The target is an RRM domain-containing protein from Basidiomycota.

Target sequence: MPDKYQPPNKILFIQNLPENAGKDALEVLFKQYPNLVEVRTIPGRSNTTFVEYVDATSSGVAKDALHNYKFDGKHKIKVTFAKQ

Starting nanobody (the binder), numbered sequentially along its chain: QVQLVESGGGSVQAGGSLRLSCAASGQGRPIFNYGWFRQAPGKEREGVAALNLVTRSTYYADSVKGRFTVSLDNAKNTVYLQMNSLKPEDTALYYCAAGRDFNVELLSPEDVDYWGQGTQVTVSA

Predicted structure:
């Protein structure tokens, strides 16, 4: 399956999170990058989260920095622009 | 740049407690892991405790298990080391560490991206 291209968006979609990843810990991680607005959990989907920045430039910085890191030595998080 | 600033060190009698703080600020490489290391005079720096930010898993050197607790205050962007039942052999300069790939399970200083300046802990008999 080809990777889907998503145009820049102030909202990021985060996938491949471990089930015990807490909202508070994700806030600490993503607020390392400027202009974090919110971390929004998805009911019933503990392995994904939306993260919003003020604008697409700000979210793009975070996406480029955090995509594919193995935060626990096992799981590479997937950081993509959310669909409009 | 990320800066790590430790505080809370001092002198205490054996059996006492201290709480170290490490305030993180600035922008830089991604940080997934925080840790505490210590170095006594004439010895190599050794890992004490570590925390993974996303899983919130914690890891401890055998010499401190049950006595020390590492934790995170998200609102203050601060990592703590609560040290209870202190012994003279805990006397050292304590360093905060942070990084992307540093191995928290092994408490290894390899691949640490950022170090604090250190805060002195002195435990008298």
């Amino acid at each position: 399956m080809p990777d889907k291209y998503q145009p820049p968006n102030k909202i990021l979609f985060i996938q491949n999170l471990p089930e015990n990843a807490g909202k508070d810990a994700l806030e600490v991680l993503f607020k390392q990058y400027p202009n974090l607005v919110e971390v929004r959990t998805i009911p019933g989907r503990s392995n994904t989260t939306f993260v919003e920045y003020v604008d697409a430039t700000s979210s793009g910085v975070a996406k480029d920095a955090l995509h594919n890191y193995k935060f626990d030595g096992k799981h590479k998080i997937k950081v993509t622009f959310a669909k409009q | 740049q990320v800066q790590l600033v430790e505080s809370g060190g001092g002198s205490v009698q054996a059996g006492g407690s201290l709480r170290l703080s490490c305030a993180a600020s600035g922008q830089g490489r991604p940080i997934f892991n925080y840790g505490w290391f210590r170095q006594a005079p004439g010895k190599e720096r050794e890992g004490v405790a570590a925390l993974n930010l996303v899983t919130r898993s914690t890891y401890y050197a055998d010499s401190v298990k049950g006595r020390f607790t590492v934790s995170l205050d998200n609102a203050k962007n601060t990592v703590y080391l609560q040290m209870n039942s202190l012994k003279p052999e805990d006397t050292a300069l304590y360093y905060c560490a942070a990084g992307r790939d540093f191995n928290v399970e092994l408490l290894s200083p390899e691949d640490v991206d950022y170090w604090g300046q250190g805060t002195q802990v002195t435990v008298s008999a």

Every structure and change in binding described here is computed, not measured.

What is the predicted effect on binding of the binder substitution p.Arg100Ile? Negative. In the starting design, Arg100 of CDR3 lies against the target's Tyr69. Isoleucine is shorter, branched and uncharged, and may suit that ring less well, but the variant has no reliable pose in which to check. The starting sequence remains the working design.

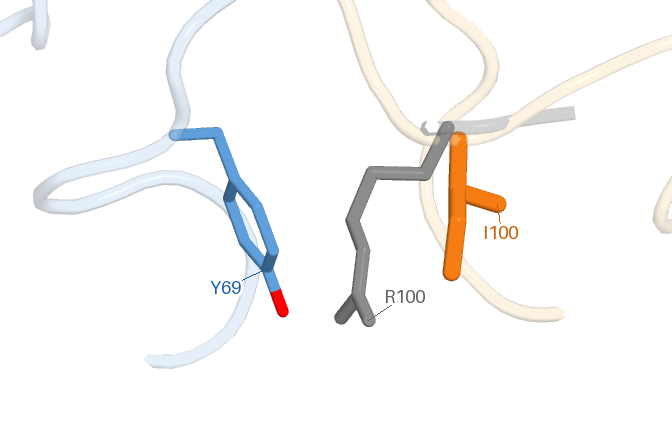
The p.Arg100Ile variant is laid onto the earlier pose near target Tyr69, with the old side chain gray, the new one orange and target residues blue. Only one of the repeated predictions is pictured each time, with dashes for its possible hydrogen bonds; the description keeps to bonds found in a majority of the models.

Are p.Gly28Lys and p.Ile31Ala together expected to improve or worsen binding? They worsen it. In CDR1, Gly28 only grazes target Tyr33, while the backbone of Ile31 hydrogen-bonds to target Gln32. Lysine restricts a flexible point in the loop and alanine removes hydrophobic bulk. Either could be responsible, and the new contacts cannot be modelled with confidence.

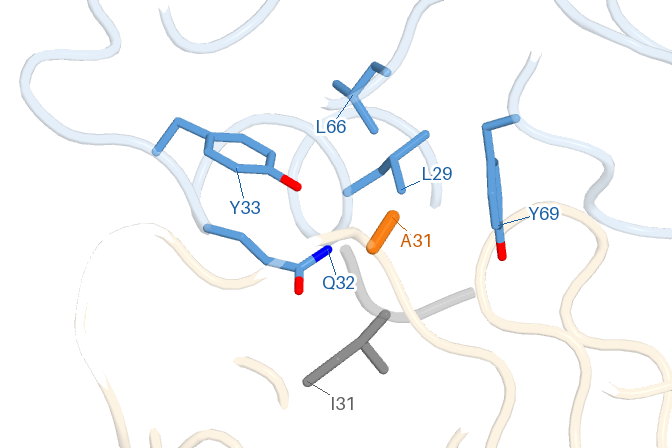
The p.Ile31Ala substitution is shown with target Leu29, Gln32, Tyr33, Leu66 and Tyr69.

Could p.Phe32His give the binder a tighter hold on the target? No, the predicted hold is looser. Phe32 of CDR1 rests on a largely hydrophobic patch formed by target Leu29, Leu66, Tyr69, Lys70 and Phe71. Histidine keeps a ring but brings polar nitrogens, which are plausibly costly to bury there. No dependable pose emerges, and the working design keeps its phenylalanine.

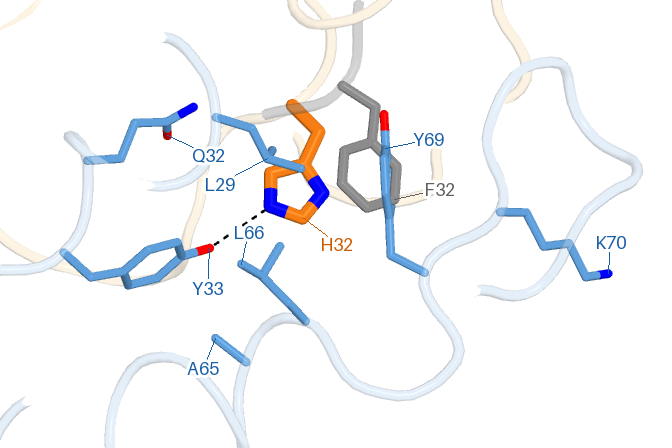
The p.Phe32His substitution is shown with target residues including Leu29, Leu66, Tyr69 and Lys70.

How does p.Val54Thr affect the computed thermodynamic favourability of binding? It goes down. Val54 of CDR2 packs against target Pro18 and Phe71. Threonine has almost the same shape but swaps a methyl for a hydroxyl, so the likely problem is a polar group facing a nonpolar surface. The variant's placement is too uncertain to confirm this.

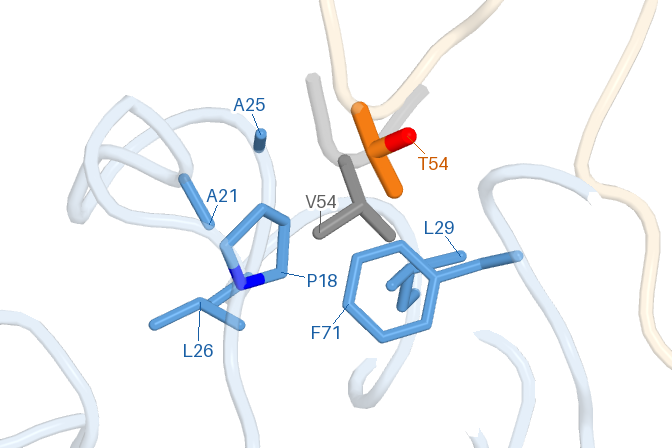
The p.Val54Thr substitution is shown with target residues including Pro18, Ala21 and Phe71.

Would p.Gln27Tyr with p.Arg100Pro be a step backward? No, the prediction is a step forward, and this variant becomes the working design. Gln27 of CDR1 touches target Pro34, whereas tyrosine covers both Pro34 and Gln32, as suits a broad ring. Pro100 retains the contact with target Tyr69 and may stiffen CDR3. Elsewhere, binder Arg29 gains a hydrogen bond to Tyr69 and Thr55 meets target Asp72, while binder Phe32 leaves target Leu66 and Asn74 loses its backbone bond to target Lys31. The credit belongs to the pair.

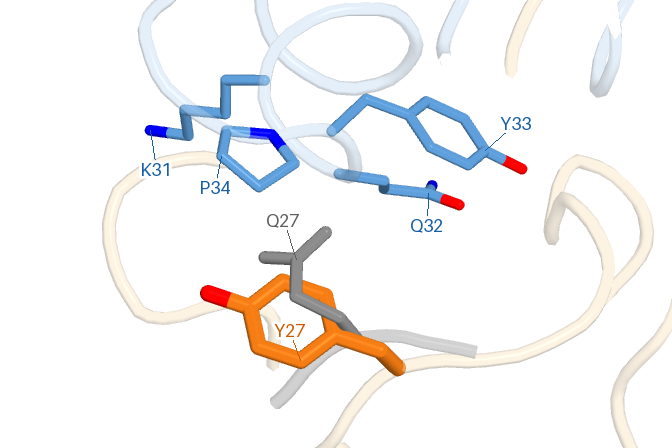
The p.Gln27Tyr substitution is shown with target Lys31, Gln32, Tyr33 and Pro34.

If p.Asn103Ser were the only difference from the working design, would predicted binding stay the same? No, it would increase, so Ser103 is carried forward. Neither asparagine nor serine at this CDR3 position makes lasting contact with the target. Binder Thr55 and Asn74 gain packing on target Phe71 and Asp24, respectively, while contacts with target Lys70, Ala21 and Pro18 are lost. These exchanges do not clearly explain the gain, which may come indirectly through loop shape.

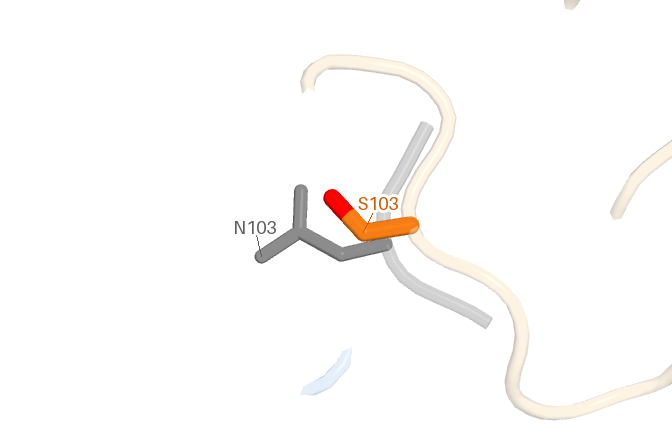
The p.Asn103Ser substitution is shown, with no target residue near enough to draw.

What, briefly, is the predicted effect of p.Val54Ala with p.Asp101Asn? Strongly negative. Alanine shortens the side chain that packs on target Pro18 and Phe71, and asparagine removes the charge from a CDR3 residue that only brushes target Tyr69. Lost packing is a possible cause in this setting, but with no trustworthy pose, neither substitution can be blamed individually. The working design is unchanged.

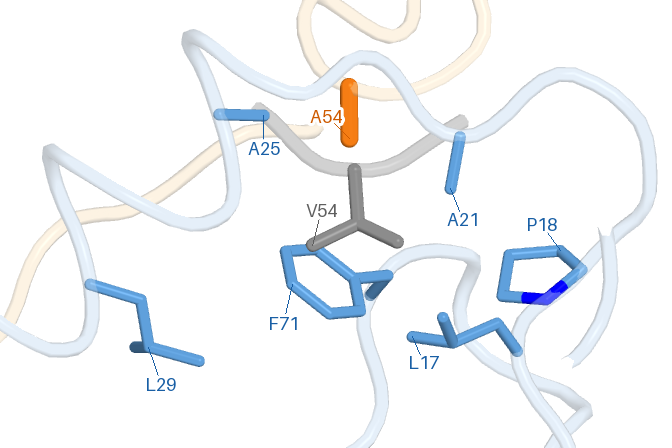
The p.Val54Ala substitution is shown with target residues including Pro18, Ala25 and Phe71.

Does the combination of p.Pro30Gly and p.Arg56Trp improve or worsen modelled binding? It worsens it greatly. Pro30 of CDR1 sits against target Leu66 and Tyr69, and Arg56 of CDR2 hydrogen-bonds to the backbone of target Asn20. Glycine gives up proline's nonpolar ring and rigidity, while tryptophan is unlikely to reproduce arginine's flexible reach. Either loss could matter, and the variant finds no convincing position on the target.

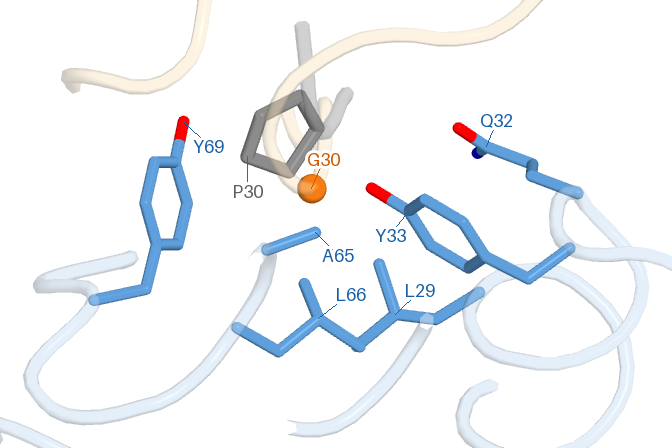
The p.Pro30Gly substitution is shown with target residues including Tyr33, Leu66 and Tyr69.

Could p.Tyr27Pro with p.Pro100Thr tighten the hold? No, a much looser hold is predicted. In the working design, Tyr27 spreads across target Gln32, Tyr33 and Pro34, and Pro100 meets target Tyr69. Proline at 27 offers far less surface and constrains the backbone. Threonine at 100 is branched near the backbone, like the isoleucine tried earlier, hinting that this shape fits poorly. The pose is unreliable, so both explanations remain tentative.

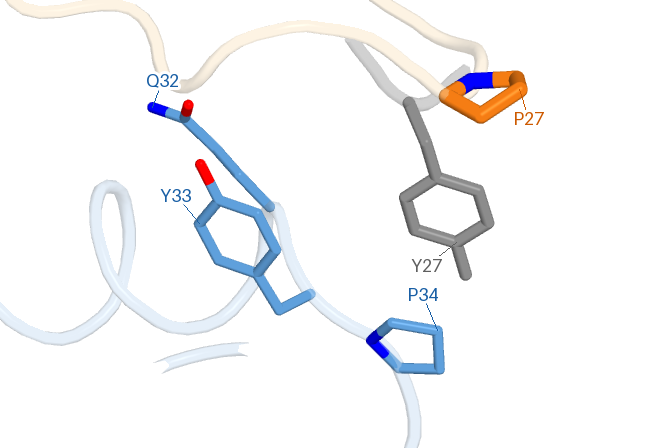
The p.Tyr27Pro variant is laid onto the earlier pose beside target Gln32, Tyr33 and Pro34.

What happens to the computed favourability of binding with p.Tyr34Leu and p.Asn52Val? It falls sharply. Tyr34 of CDR1 lightly touches target Val28 and Gln32, and Asn52 of CDR2 hydrogen-bonds to the backbone of target Phe71. Neither replacement keeps a steady contact, and valine's side chain cannot form such a bond. Binder Leu53 also leaves target Ala25. New bonds from binder Asn74 and Asn77 to target Lys31, and Thr55 packing on target Pro18, apparently fail to compensate.

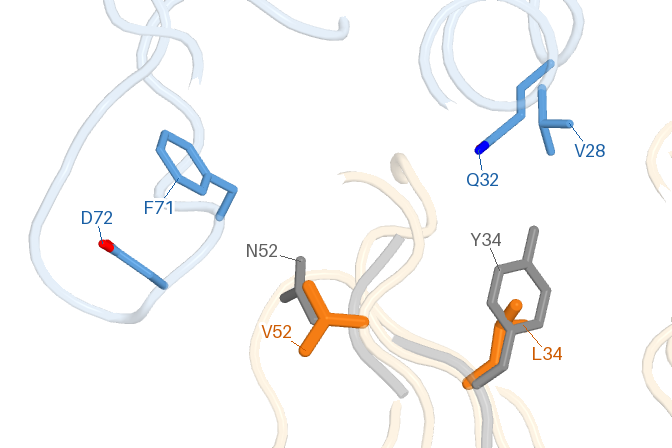
The p.Asn52Val and p.Tyr34Leu substitutions are shown with target Val28, Gln32, Phe71 and Asp72.

Would p.Ile31Leu with p.Leu53Met set the binder back? Yes, predicted binding is far worse. Leu31 preserves both the backbone hydrogen bond and the packing on target Gln32. In CDR2, Met53 touches target Ala25, Val28 and Leu29, just as leucine does. The contacts therefore do not explain the drop, though altered branching or methionine's flexibility might contribute. The working design retains Ile31 and Leu53.

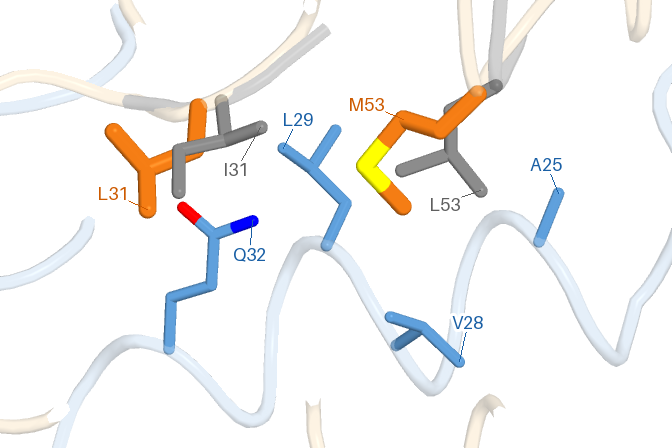
The p.Leu53Met and p.Ile31Leu substitutions are shown with target Ala25, Val28, Leu29 and Gln32.

With p.Ile31Met and p.Phe32Val as the only differences, would predicted binding hold steady? No, it would decrease. Met31 keeps the backbone bond to target Gln32 but no longer packs against it. Where Phe32 reaches target Leu29, Tyr69 and Phe71, valine reaches only Tyr69. Binder Asn74 and Pro100 gain backbone bonds to target Lys31 and Tyr69, respectively, but in this arrangement the lost packing seems to count for more. Neither substitution is kept.

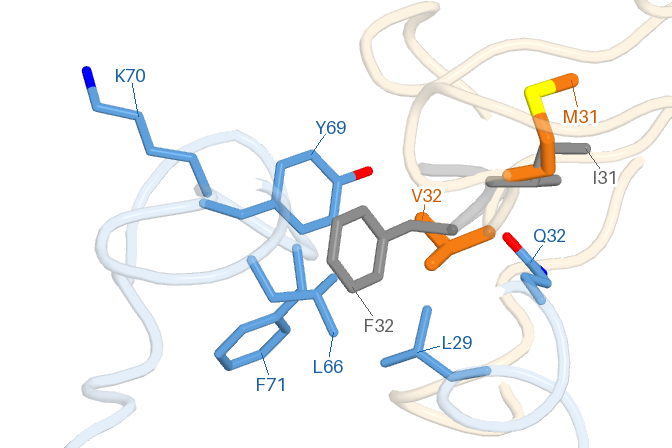
The p.Phe32Val and p.Ile31Met substitutions are shown with target residues including Leu29, Gln32, Tyr69 and Phe71.

How do p.Phe32Ala and p.Val54Ala together affect predicted binding? Positively, and this variant becomes the working design. Ala32 gives up the ring's packing and just skims target Tyr69, while position 54 moves from target Pro18 and Phe71 to Ala25. The whole binder shifts. Its Tyr27 leaves target Gln32 and gains Val61, its Pro100 backbone bonds to Tyr69, and its Phe102 reaches Ala25. Binder Asn52 loses its bond to Phe71, and Leu53 leaves Ala25.

Since Ala54 was also part of a much poorer variant, its value appears to depend on context. Shrinking both side chains may permit a seating that smaller changes do not.

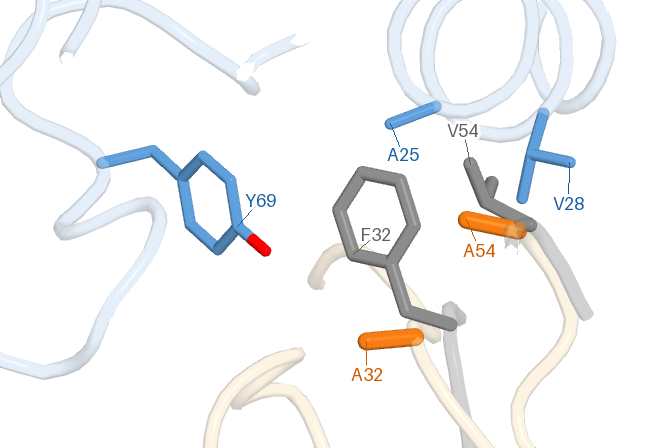
The p.Val54Ala and p.Phe32Ala substitutions are shown near target Ala25, Val28 and Tyr69, with the old binder laid onto the new pose.

Should p.Asp101Asn with p.Phe102Arg improve or worsen binding? The pair is predicted to improve it, and both substitutions enter the working design. Asp101 sits at the fringe of target Phe71, Asp72 and Gly73. Asparagine removes a negative charge near Asp72 and, being a hydrogen-bond donor, can bond to the Phe71 backbone, as it does here. Arg102 makes no steady contact, giving up phenylalanine's packing on target Ala25, Val28 and Phe71.

The pose moves again. Binder Ala32 settles on Tyr69 and Phe71, and the Pro30 backbone bonds to Tyr69. Binder Ala54 leaves Ala25, while Pro100 and Ser103 lose their bonds to Tyr69 and Asp72. Asn101 did not rescue the earlier variant containing it, so any benefit probably relies on these new surroundings.

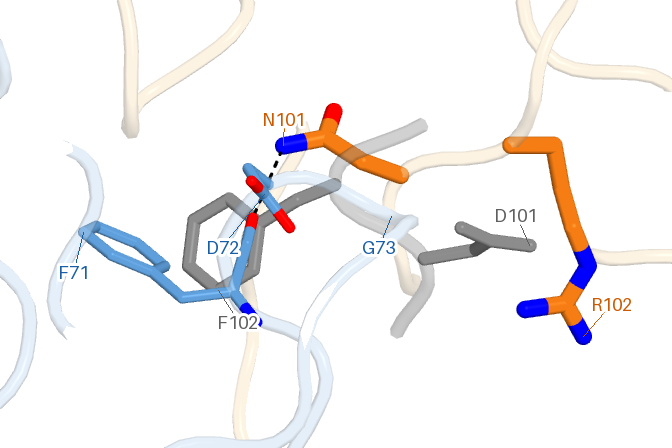
The p.Phe102Arg and p.Asp101Asn substitutions are shown near target Phe71, Asp72 and Gly73, with the old binder laid onto the new pose.

Could p.Leu53Arg with p.Ala54Tyr secure a firmer hold? No, the modelled hold is much weaker. Position 53 keeps target Val28 but trades Phe71 for Gln32, placing a charge beside a nonpolar surface. Position 54 goes from touching target Phe71 and Asp72 to covering Ala25, Val28, Leu29 and Phe71. Although binder Pro30 gains target Leu29, it loses its bond to Tyr69, and Ala32 loses Tyr69 and Phe71. The added bulk in CDR2 seems to pry CDR1 out of place.

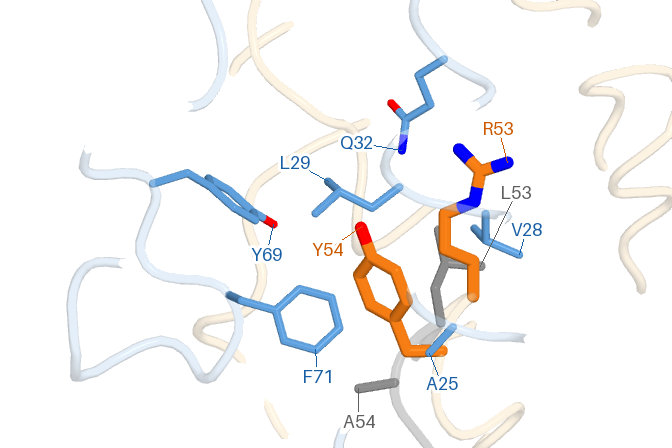
The p.Ala54Tyr and p.Leu53Arg substitutions are shown near target residues including Val28, Leu29 and Phe71, with the old binder laid onto the new pose.

How is the computed favourability of binding affected by p.Tyr27Asn with p.Ala32Leu? It drops steeply. Tyr27 lies across target Tyr33, Pro34 and Val61, a surface that small, polar asparagine would cover poorly. Ala32 fits against target Tyr69 and Phe71, where the shifted pose may leave no room for leucine. No credible pose is available to separate these possibilities, and the working design stands.

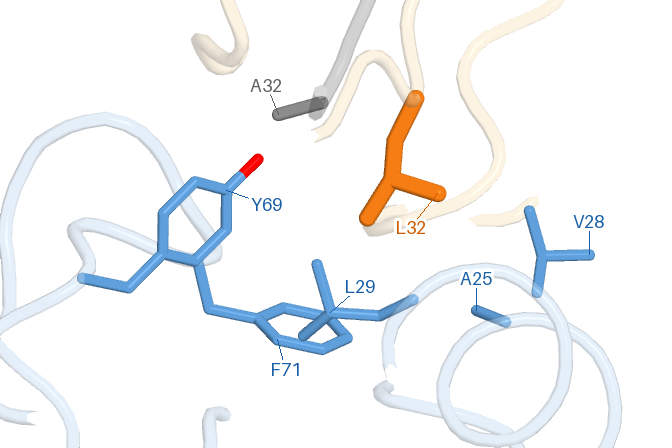
The p.Ala32Leu substitution is shown with target Ala25, Val28, Leu29, Tyr69 and Phe71.

The best design overall carries p.Gln27Tyr, p.Phe32Ala, p.Val54Ala, p.Arg100Pro, p.Asp101Asn, p.Phe102Arg and p.Asn103Ser. Its interface is modelled with confidence, and it is predicted to bind far better than the starting nanobody.

Final sequence: QVQLVESGGGSVQAGGSLRLSCAASGYGRPIANYGWFRQAPGKEREGVAALNLATRSTYYADSVKGRFTVSLDNAKNTVYLQMNSLKPEDTALYYCAAGPNRSVELLSPEDVDYWGQGTQVTVSA

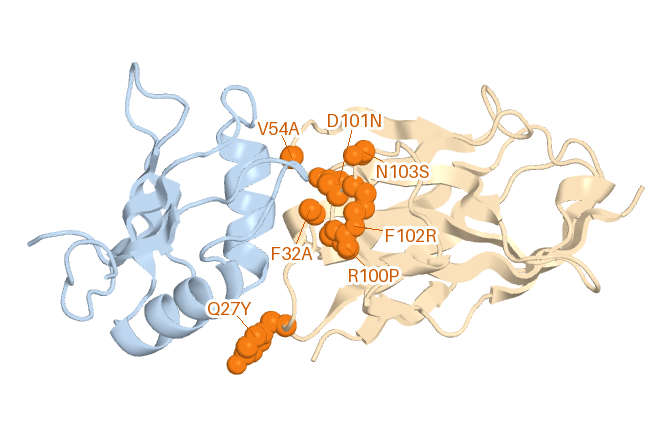
The whole final complex shows the target in pale blue and the binder in pale orange, with side chains that differ from the start as orange spheres.

For this target, the predictions favor an aromatic residue at binder position 27 over target Tyr33, Pro34 and Val61, and proline at 30 against target Leu66 and Tyr69. The CDR1 backbone at Gly28, Pro30 and Ile31 supplies hydrogen bonds to target Tyr33, Tyr69 and Gln32. Around target Tyr69, Phe71 and Asp72, they favor alanines at binder positions 32 and 54, introduced together, and a neutral donor at 101 for the Phe71 backbone. Binder Leu53 provides nonpolar packing on target Val28 and Phe71. Framework Leu72 and Asn74 also rest on Val28, and the backbones of Asn74 and Ala75 bond to target Lys31. Binder Pro100, Arg102 and Ser103 come with improvements, but any role they have in the final pose appears indirect.

The predictions argue against polar replacements at 32 or 54, against restoring bulk there once the binder has shifted, and against losing the rings at 27 or 30. Even conservative swaps at 31 and 53 fare poorly when combined. Most of these preferences come from paired substitutions, so they are best applied to the combinations and pose in which they arise.